# Design review: a minibinder against flavodoxin

The target was flavodoxin from Desulfarculaceae.

Target sequence: MPKVLIVYFSHGGNTRKMAEALAASIEQGGCEVSLKKVAEANLEDLRRADGVLLGAPCYFGSMANPMKTFIDESIPLFGKGELVGKAAGAFASTGGIGGGGELTILSMLHGLLIHGMVVQGLRKGGHFGPLAIGEPDQRVMDECAAYGAQFAELVNKLAV

Starting binder sequence: SRPLTEEEWAEYWAALRRFERLAAEYAAALRRIEAGIDPEEAAEEAEELLEQMKDTLQHFNSVNSRR

Co-folded model of the target and the binder:
């Protein structure tokens, strides 16, 4: 059974709600999910995973610092390409409308792409991953479920 | 899956540099929209850049699928 690691930072609970919806959908897609707060995740979690999702709130147009630190601290895995070919994705929450949420998702994806990971874009809309503005409403929760199903399919294909 | 060849890595890094360039242009377009500077033109540019970035993701996927 492929393993998916979801690492999130959440202060107000919005990013956590998204992570939980993603986890449930990915489990329904036939993957084992490890759901961890960013402070609890480590490099061995990344090594064991077949797919990785990163979630963070948008602070000042960028991802919250704890997530950036986690990405920076993953550098020991870069040298031997330990994450190459694994599935990757990102999700975010923000307090406001504008470009900050999308840019936060893109910055997390950029770190994962540097590692040589595989990111699947959405065919429609302007999203590279689920984004909540404020508290996730039903539309956003449905988007998390749909994205989770898509991510599980990607992981299952790549883990063959 | 096998390691990427030297040529495949070069192709991957070229796609990543294109992604980085497109992301910077996309960010600039979003800032113009937020500032109200020719916002309709900036929105059309942002939408086009978004599609180009999605295409760049397909290039990464294509390289990795050869492994």
């Amino acid at each position: 059974m492929p393993k998916v690691l979801i690492v999130y930072f959440s202060h107000g609970g919005n990013t956590r709600k998204m992570a939980e919806a993603l986890a449930a959908s990915i489990e329904q897609g036939g993957c084992e999910v490890s759901l961890k707060k960013v402070a609890e995740a480590n490099l061995e979690d990344l090594r064991r995973a077949d797919g990785v999702l990163l979630g963070a709130p948008c602070y000042f147009g960028s991802m919250a610092n704890p997530m950036k630190t986690f990405i920076d601290e993953s550098i020991p895995l870069f040298g031997k390409g330990e994450l190459v070919g694994k599935a990757a994705g990102a999700f975010a929450s923000t307090g406001g409308i504008g470009g900050g949420g999308e840019l936060t998702i893109l910055s997390m994806l950029h770190g994962l792409l540097i590692h040589g990971m595989v990111v699947q874009g959405l065919r429609k809309g302007g999203h590279f991953g689920p984004l909540a503005i404020g508290e996730p409403d039903q539309r956003v929760m449905d988007e998390c479920a749909a994205y989770g199903a898509q991510f599980a399919e990607l992981v299952n294909k790549l883990a063959v | 899956s096998r390691p990427l060849t030297e040529e495949e890595w070069a192709e991957y890094w070229a796609a990543l540099r294109r992604f980085e360039r497109l992301a910077a242009e996309y960010a600039a377009a979003l800032r113009r929209i937020e500032a109200g500077i020719d916002p309709e033109e900036a929105a059309e540019e942002a939408e086009e850049l978004l599609e180009q970035m999605k295409d760049t993701l397909q290039h990464f996927n294509s390289v990795n699928s050869r492994r």

All structures here were computer models, and every effect on binding was predicted from them rather than measured.

## 1. Ala27Met

Ala27Met, in the binder's first helix, came out behind the starting design in the prediction. Ala27 had rested its methyl group against Leu103 on a target helix, whereas the methionine design could not be placed reliably on the target. The spot probably had little room for a longer side chain. The starting design remained the baseline.

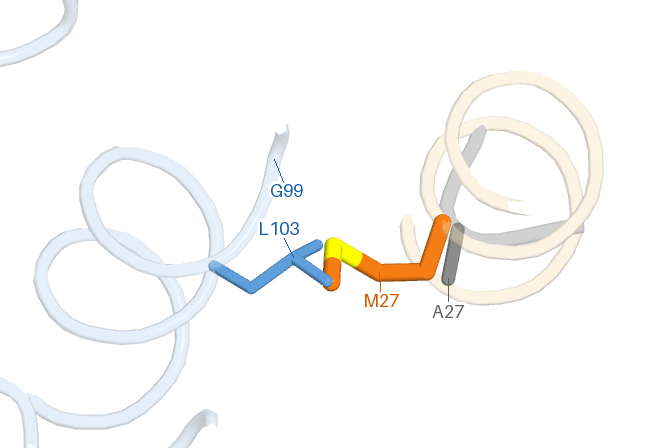
Ala27Met overlaid on the baseline pose, with the old side chain in gray, the new one in orange, and target Gly99 and Leu103 in blue. The close-ups each come from a single predicted structure, whose polar contacts are dashed; the text follows the consensus of the predictions, so the two can differ.

## 2. Ala27Ile

Ala27Ile, at the same position, also came out behind. Isoleucine is chemically a natural partner for target Leu103, but it branches close to the backbone, and the modelled complex was again uncertain. That both a flexible and a branched replacement lost ground suggested a limit on size, and alanine stayed.

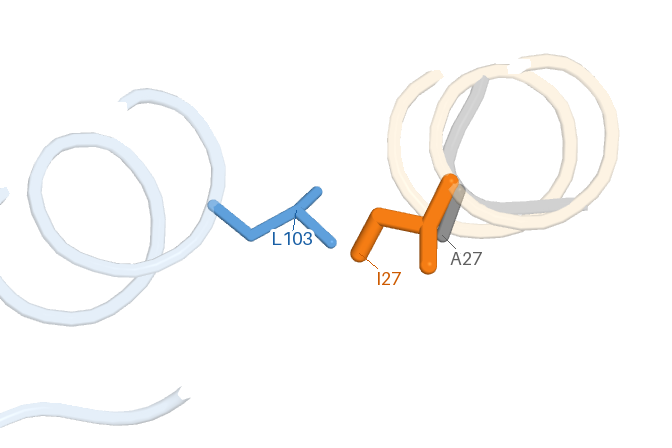
Ala27Ile overlaid on the baseline pose, beside target Leu103.

## 3. Lys54Ala

The prediction put Lys54Ala, in the second helix, ahead of the baseline. Lys54 had hydrogen-bonded to the backbone of target Leu122 and Gly125 and leaned on Phe128; alanine kept only the Phe128 contact. Elsewhere, binder Phe19 gained contacts with target Leu106 and His110, while binder Trp13 lost target Phe78 and binder Leu50 lost target Gly126.

Holding a flexible, charged side chain at an interface can cost more than its hydrogen bonds return. Removing this one may also have let the binder settle differently against the target's helical surface. Ala54 was carried forward in the new baseline.

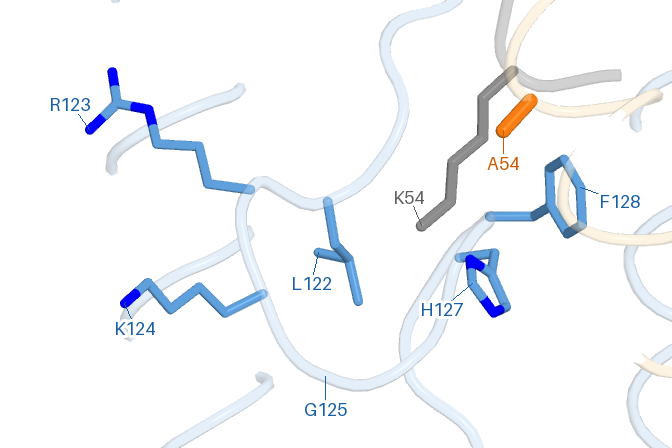
Lys54Ala with target Leu122, Arg123, Lys124, Gly125, His127 and Phe128.

## 4. Leu50Pro

Leu50Pro fell far behind in the prediction and was dropped. Leu50, in the second helix, had lain against the ring of target Phe128, and with proline no dependable binding arrangement emerged. Proline lacks the backbone NH needed for helical hydrogen bonding, so it probably distorted the helix as well as removing a nonpolar contact.

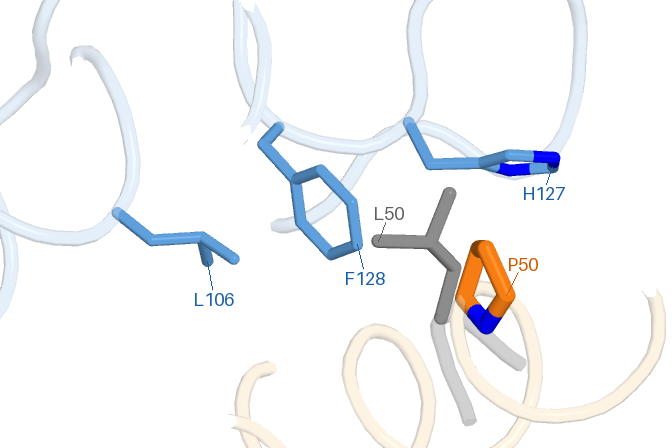
Leu50Pro with target Leu106, His127 and Phe128.

## 5. Phe60Tyr

With Phe60Tyr, the design came out far behind the baseline. Phe60, in the second helix, had made a hydrophobic contact with target Leu113, but the tyrosine design's position on the target was unresolved. The added hydroxyl may have been crowded, or buried without a hydrogen-bond partner. Phenylalanine was retained.

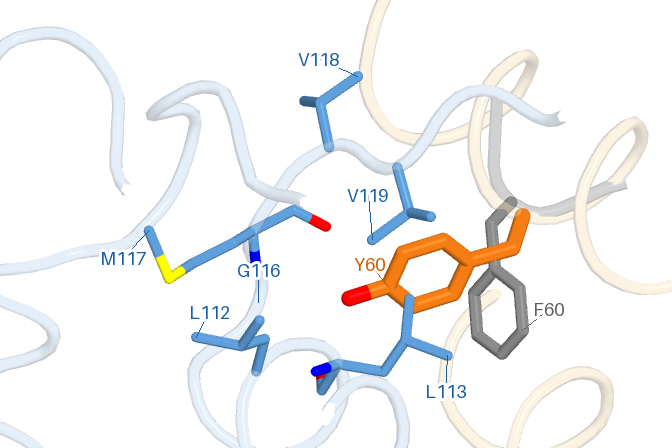
Phe60Tyr overlaid on the baseline pose, among target Leu112, Leu113, Gly116, Met117, Val118 and Val119.

## 6. Leu57Arg

Leu57Arg, in the second helix, landed far behind in the prediction. The leucine had been in contact with Phe128 in a target loop, and the arginine design gave no trustworthy complex. A long, charged side chain would be expected to suit this largely nonpolar patch poorly, since shedding its surrounding water is costly. The baseline kept Leu57.

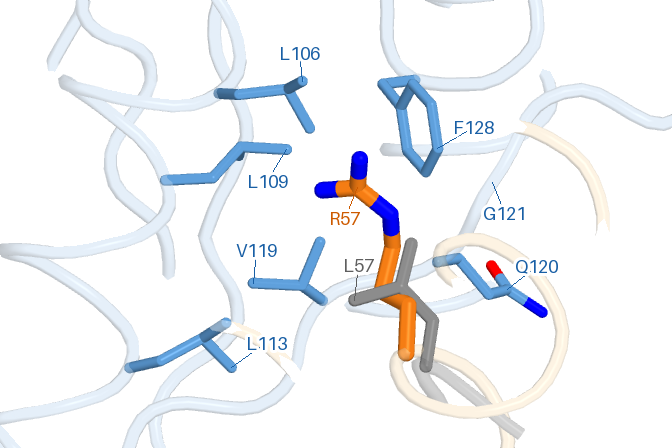
Leu57Arg overlaid on the baseline pose, with target residues including Leu106, Leu109, Leu113, Val119 and Phe128.

## 7. Glu20Tyr

The Glu20Tyr design came out far behind and was set aside. From the first helix, Glu20 had both lain against target His110 and hydrogen-bonded to it. With tyrosine, the binder had no well-defined placement. A carboxylate is a good acceptor for a histidine NH, and the neutral, rigid phenol probably could not reproduce that pairing.

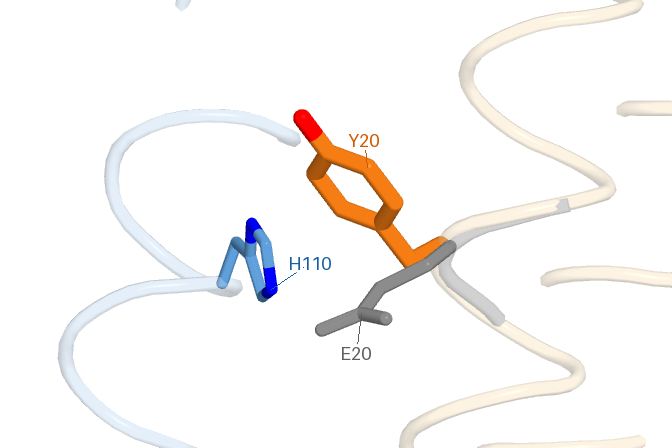
Glu20Tyr overlaid on the baseline pose, next to target His110.

## 8. Leu16Val

Leu16Val left the design far behind in the prediction. Leu16 had reached from the binder's first helix to target Leu113 and Ile114, while the valine model was too uncertain to assign contacts. Valine is also hydrophobic, but it is shorter and less favorable in a helix, and either property could have mattered. Leucine stayed.

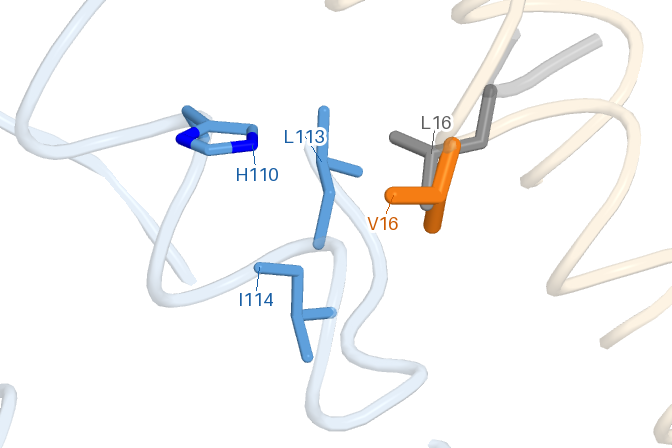
Leu16Val with target His110, Leu113 and Ile114.

## 9. Trp9Phe

Trp9Phe, early in the first helix, came out far behind the baseline. Trp9 had covered target loop residues Val84 and Gly116; the phenylalanine design found no convincing fit. The smaller ring may have been unable to span the surface that the indole covered, and the mutation was not kept.

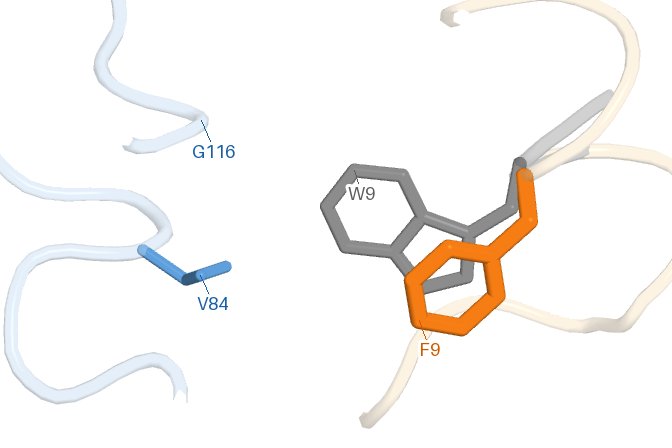
Trp9Phe overlaid on the baseline pose, with target Val84 and Gly116.

## 10. Asn64Met

Asn64Met, near the end of the second helix, came out far ahead in the prediction. Both side chains sat against target Val118, so the partner was unchanged and the likely difference was chemical. Asparagine had offered a polar amide to a side chain that cannot hydrogen-bond, whereas methionine offered a flexible, nonpolar surface. Met64 joined Ala54 in the baseline.

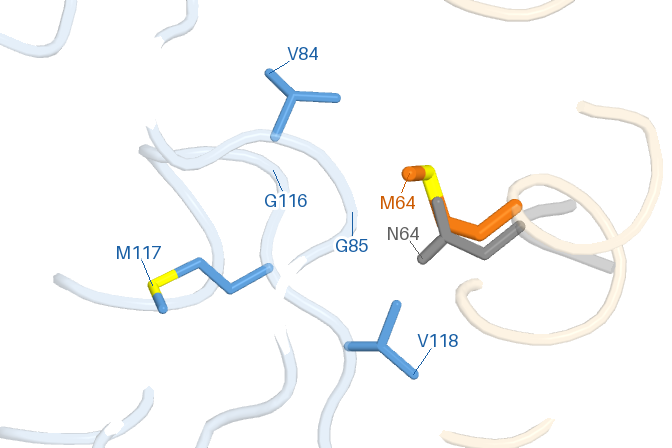
Asn64Met with target Val84, Gly85, Gly116, Met117 and Val118.

## 11. Phe19Val

Against the updated baseline, Phe19Val finished far behind in the prediction. The Phe19 ring had extended from the first helix across target Leu106, His110 and Leu113. The valine design could not be positioned with confidence, plausibly because so short a side chain left a gap in the middle of the interface. Phe19 was retained.

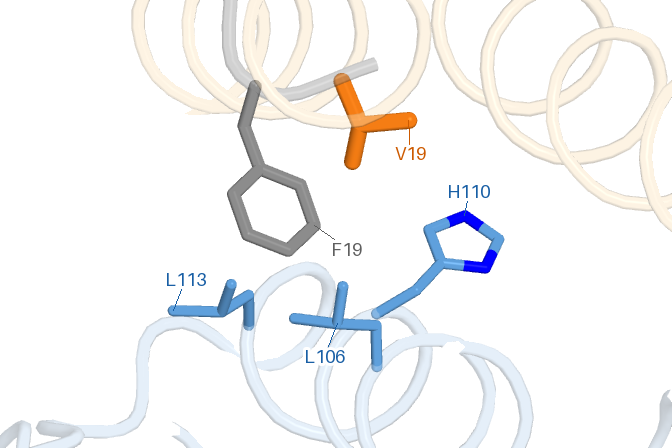
Phe19Val with target Leu106, His110 and Leu113.

## 12. Met53Phe

The prediction placed Met53Phe far behind, leaving the baseline unchanged. Met53, in the second helix, had touched both target Leu106 and Phe128, but no reliable complex was obtained with phenylalanine. Since the position stayed hydrophobic, shape was the likelier problem: a broad, rigid ring may not have fitted between those target residues.

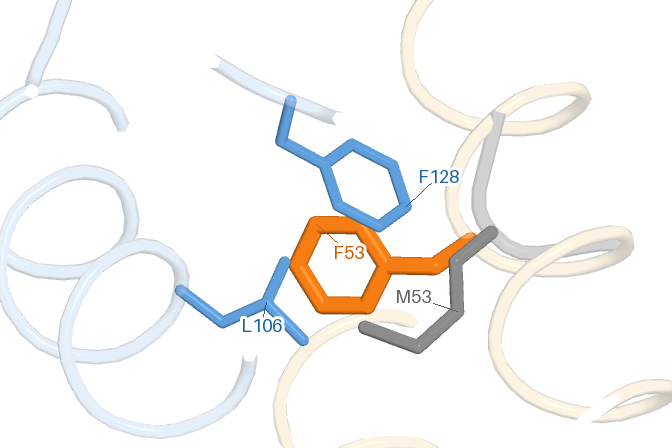
Met53Phe with target Leu106 and Phe128.

## 13. Arg67Ala

Arg67Ala, at the binder's C-terminus, came out far behind in the prediction. Arg67 lay beyond the second helix and had only grazed target Val84 and Gly85, yet with alanine the binder's placement became uncertain. Those faint contacts did not explain so large a change. Arginine stayed.

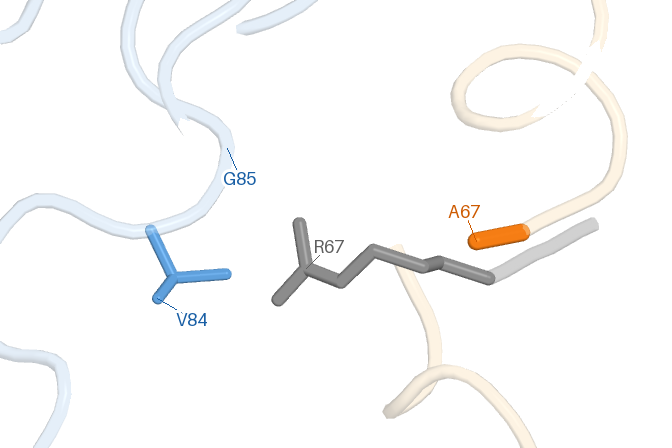
Arg67Ala with target Val84 and Gly85.

## 14. Met53Leu

Met53Leu moved the design ahead of the baseline in the prediction. Leucine kept methionine's contacts with target Leu106 and Phe128, so no new partner accounted for the gain. With a similar volume and fewer rotatable bonds, it may have filled the same space while giving up less freedom of motion. Leu53 was carried forward with Ala54 and Met64.

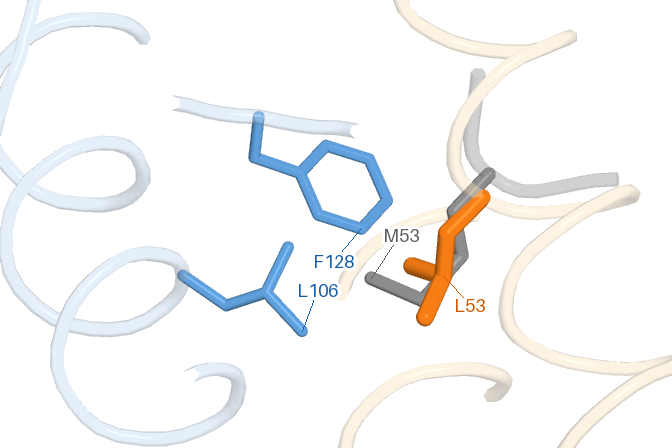
Met53Leu with target Leu106 and Phe128.

## 15. Glu20Asn

Glu20Asn came out far behind and was discarded. Glu20 had still been hydrogen-bonded to target His110, and the asparagine design had no clear binding geometry. Asparagine can form hydrogen bonds, but it is shorter and uncharged. Together with Glu20Tyr, this suggested that the site depended on glutamate's charge, its reach, or both.

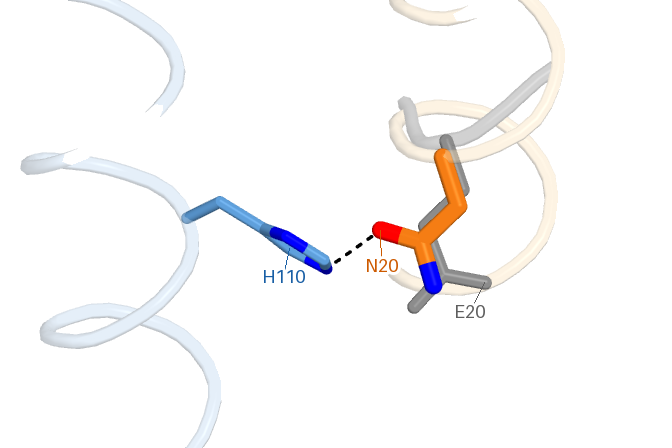
Glu20Asn next to target His110.

## 16. Phe60Leu

Phe60Leu came out about level with the baseline in the prediction. Leucine preserved the contact with target Leu113. Binder Leu57 also picked up that residue and binder Arg67 met target Val84, with no net benefit. Read alongside Phe60Tyr, the result implied that this position needed a nonpolar side chain but not necessarily a ring. The baseline kept Phe60.

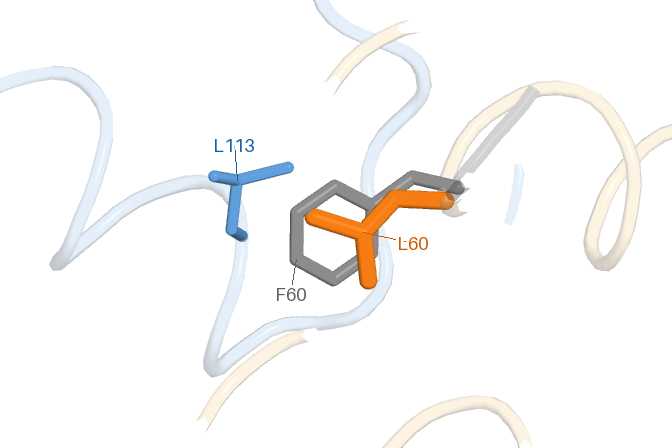
Phe60Leu beside target Leu113.

## 17. Tyr12Phe

Tyr12Phe, in the first helix, dropped far behind in the prediction. Tyr12 had hydrogen-bonded to the backbone of target Leu113 and rested against Leu113 and Gly116. Phenylalanine held only the Gly116 contact, and binder Trp13 also lost touch with target Ile114. Because the mutation removed just the hydroxyl, its hydrogen bond probably helped anchor this end of the helix. Tyrosine was retained.

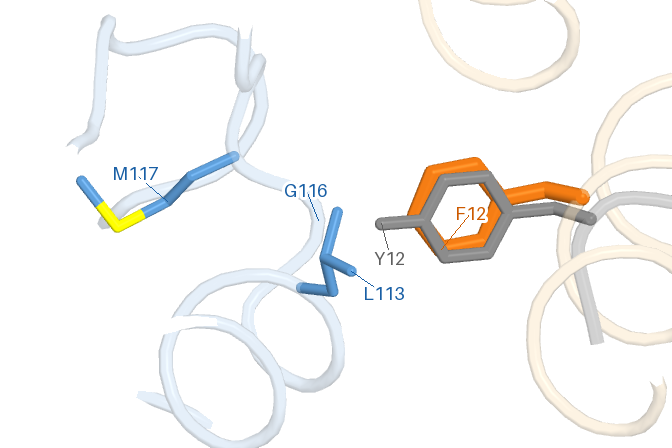
Tyr12Phe with target Leu113, Gly116 and Met117.

## 18. Phe19Val

Phe19Val, this time on the baseline containing Leu53, again came out far behind. Phe19 had still bridged target Leu106, His110 and Leu113, and valine again left the modelled complex in doubt. The change at binder position 53 evidently did not make the ring dispensable, and the baseline stood.

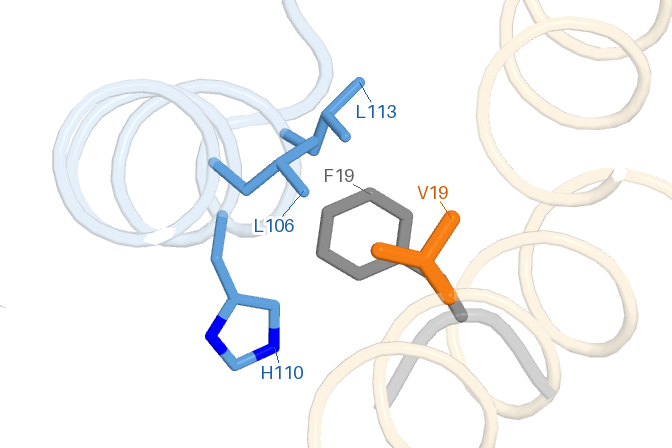
Phe19Val shown with target Leu106, His110 and Leu113.

## The final design and what the predictions favored

The best design overall was design 14, which combined Met53Leu, Lys54Ala and Asn64Met. It came out far ahead of the starting design in the prediction, and its interface was modelled with confidence.

Final binder sequence: SRPLTEEEWAEYWAALRRFERLAAEYAAALRRIEAGIDPEEAAEEAEELLEQLADTLQHFNSVMSRR

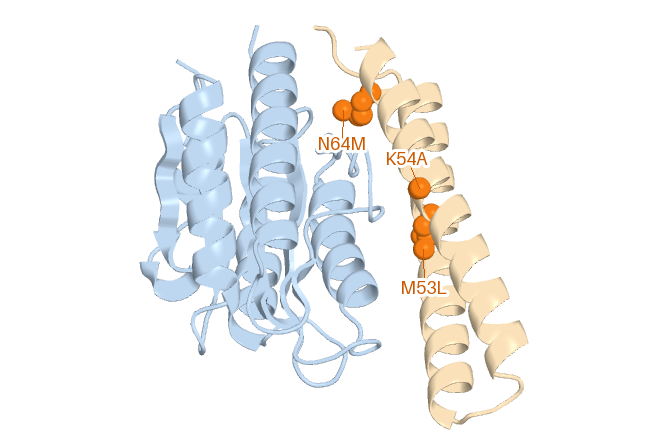
The whole final complex, with the target in pale blue, the binder in pale orange, and the mutated side chains Leu53, Ala54 and Met64 as orange spheres.

The predictions favored a mostly nonpolar binding face with closely matched side-chain sizes. On the binder's first helix, that meant large aromatics at Trp9, against target Val84, and at Phe19, across target Leu106, His110 and Leu113. It also meant the reach of Leu16 toward target Ile114 and the small Ala27 opposite target Leu103. The polar groups worth keeping were the Tyr12 hydroxyl, bonded to the target's Leu113 backbone, and the Glu20 carboxylate, paired with target His110.

On the second helix, the predictions favored aliphatic side chains around target Phe128, supplied by Leu50, Leu53, Ala54 and Leu57. Either phenylalanine or leucine served at binder position 60 against target Leu113, and methionine was much preferred to asparagine at position 64 against target Val118. Binder Trp13, Tyr26 and Asn61 also contacted the target, the last through a hydrogen bond to the Val119 backbone, but none was varied.

The predictions argued against shrinking binder positions 9, 16 or 19, enlarging position 27, or placing an aromatic ring at 53. They also disfavored proline at 50, arginine at 57, tyrosine at 60, and the loss of either the Tyr12 hydroxyl or the Glu20 carboxylate. Arginine was favored over alanine at position 67, for reasons its contacts did not reveal.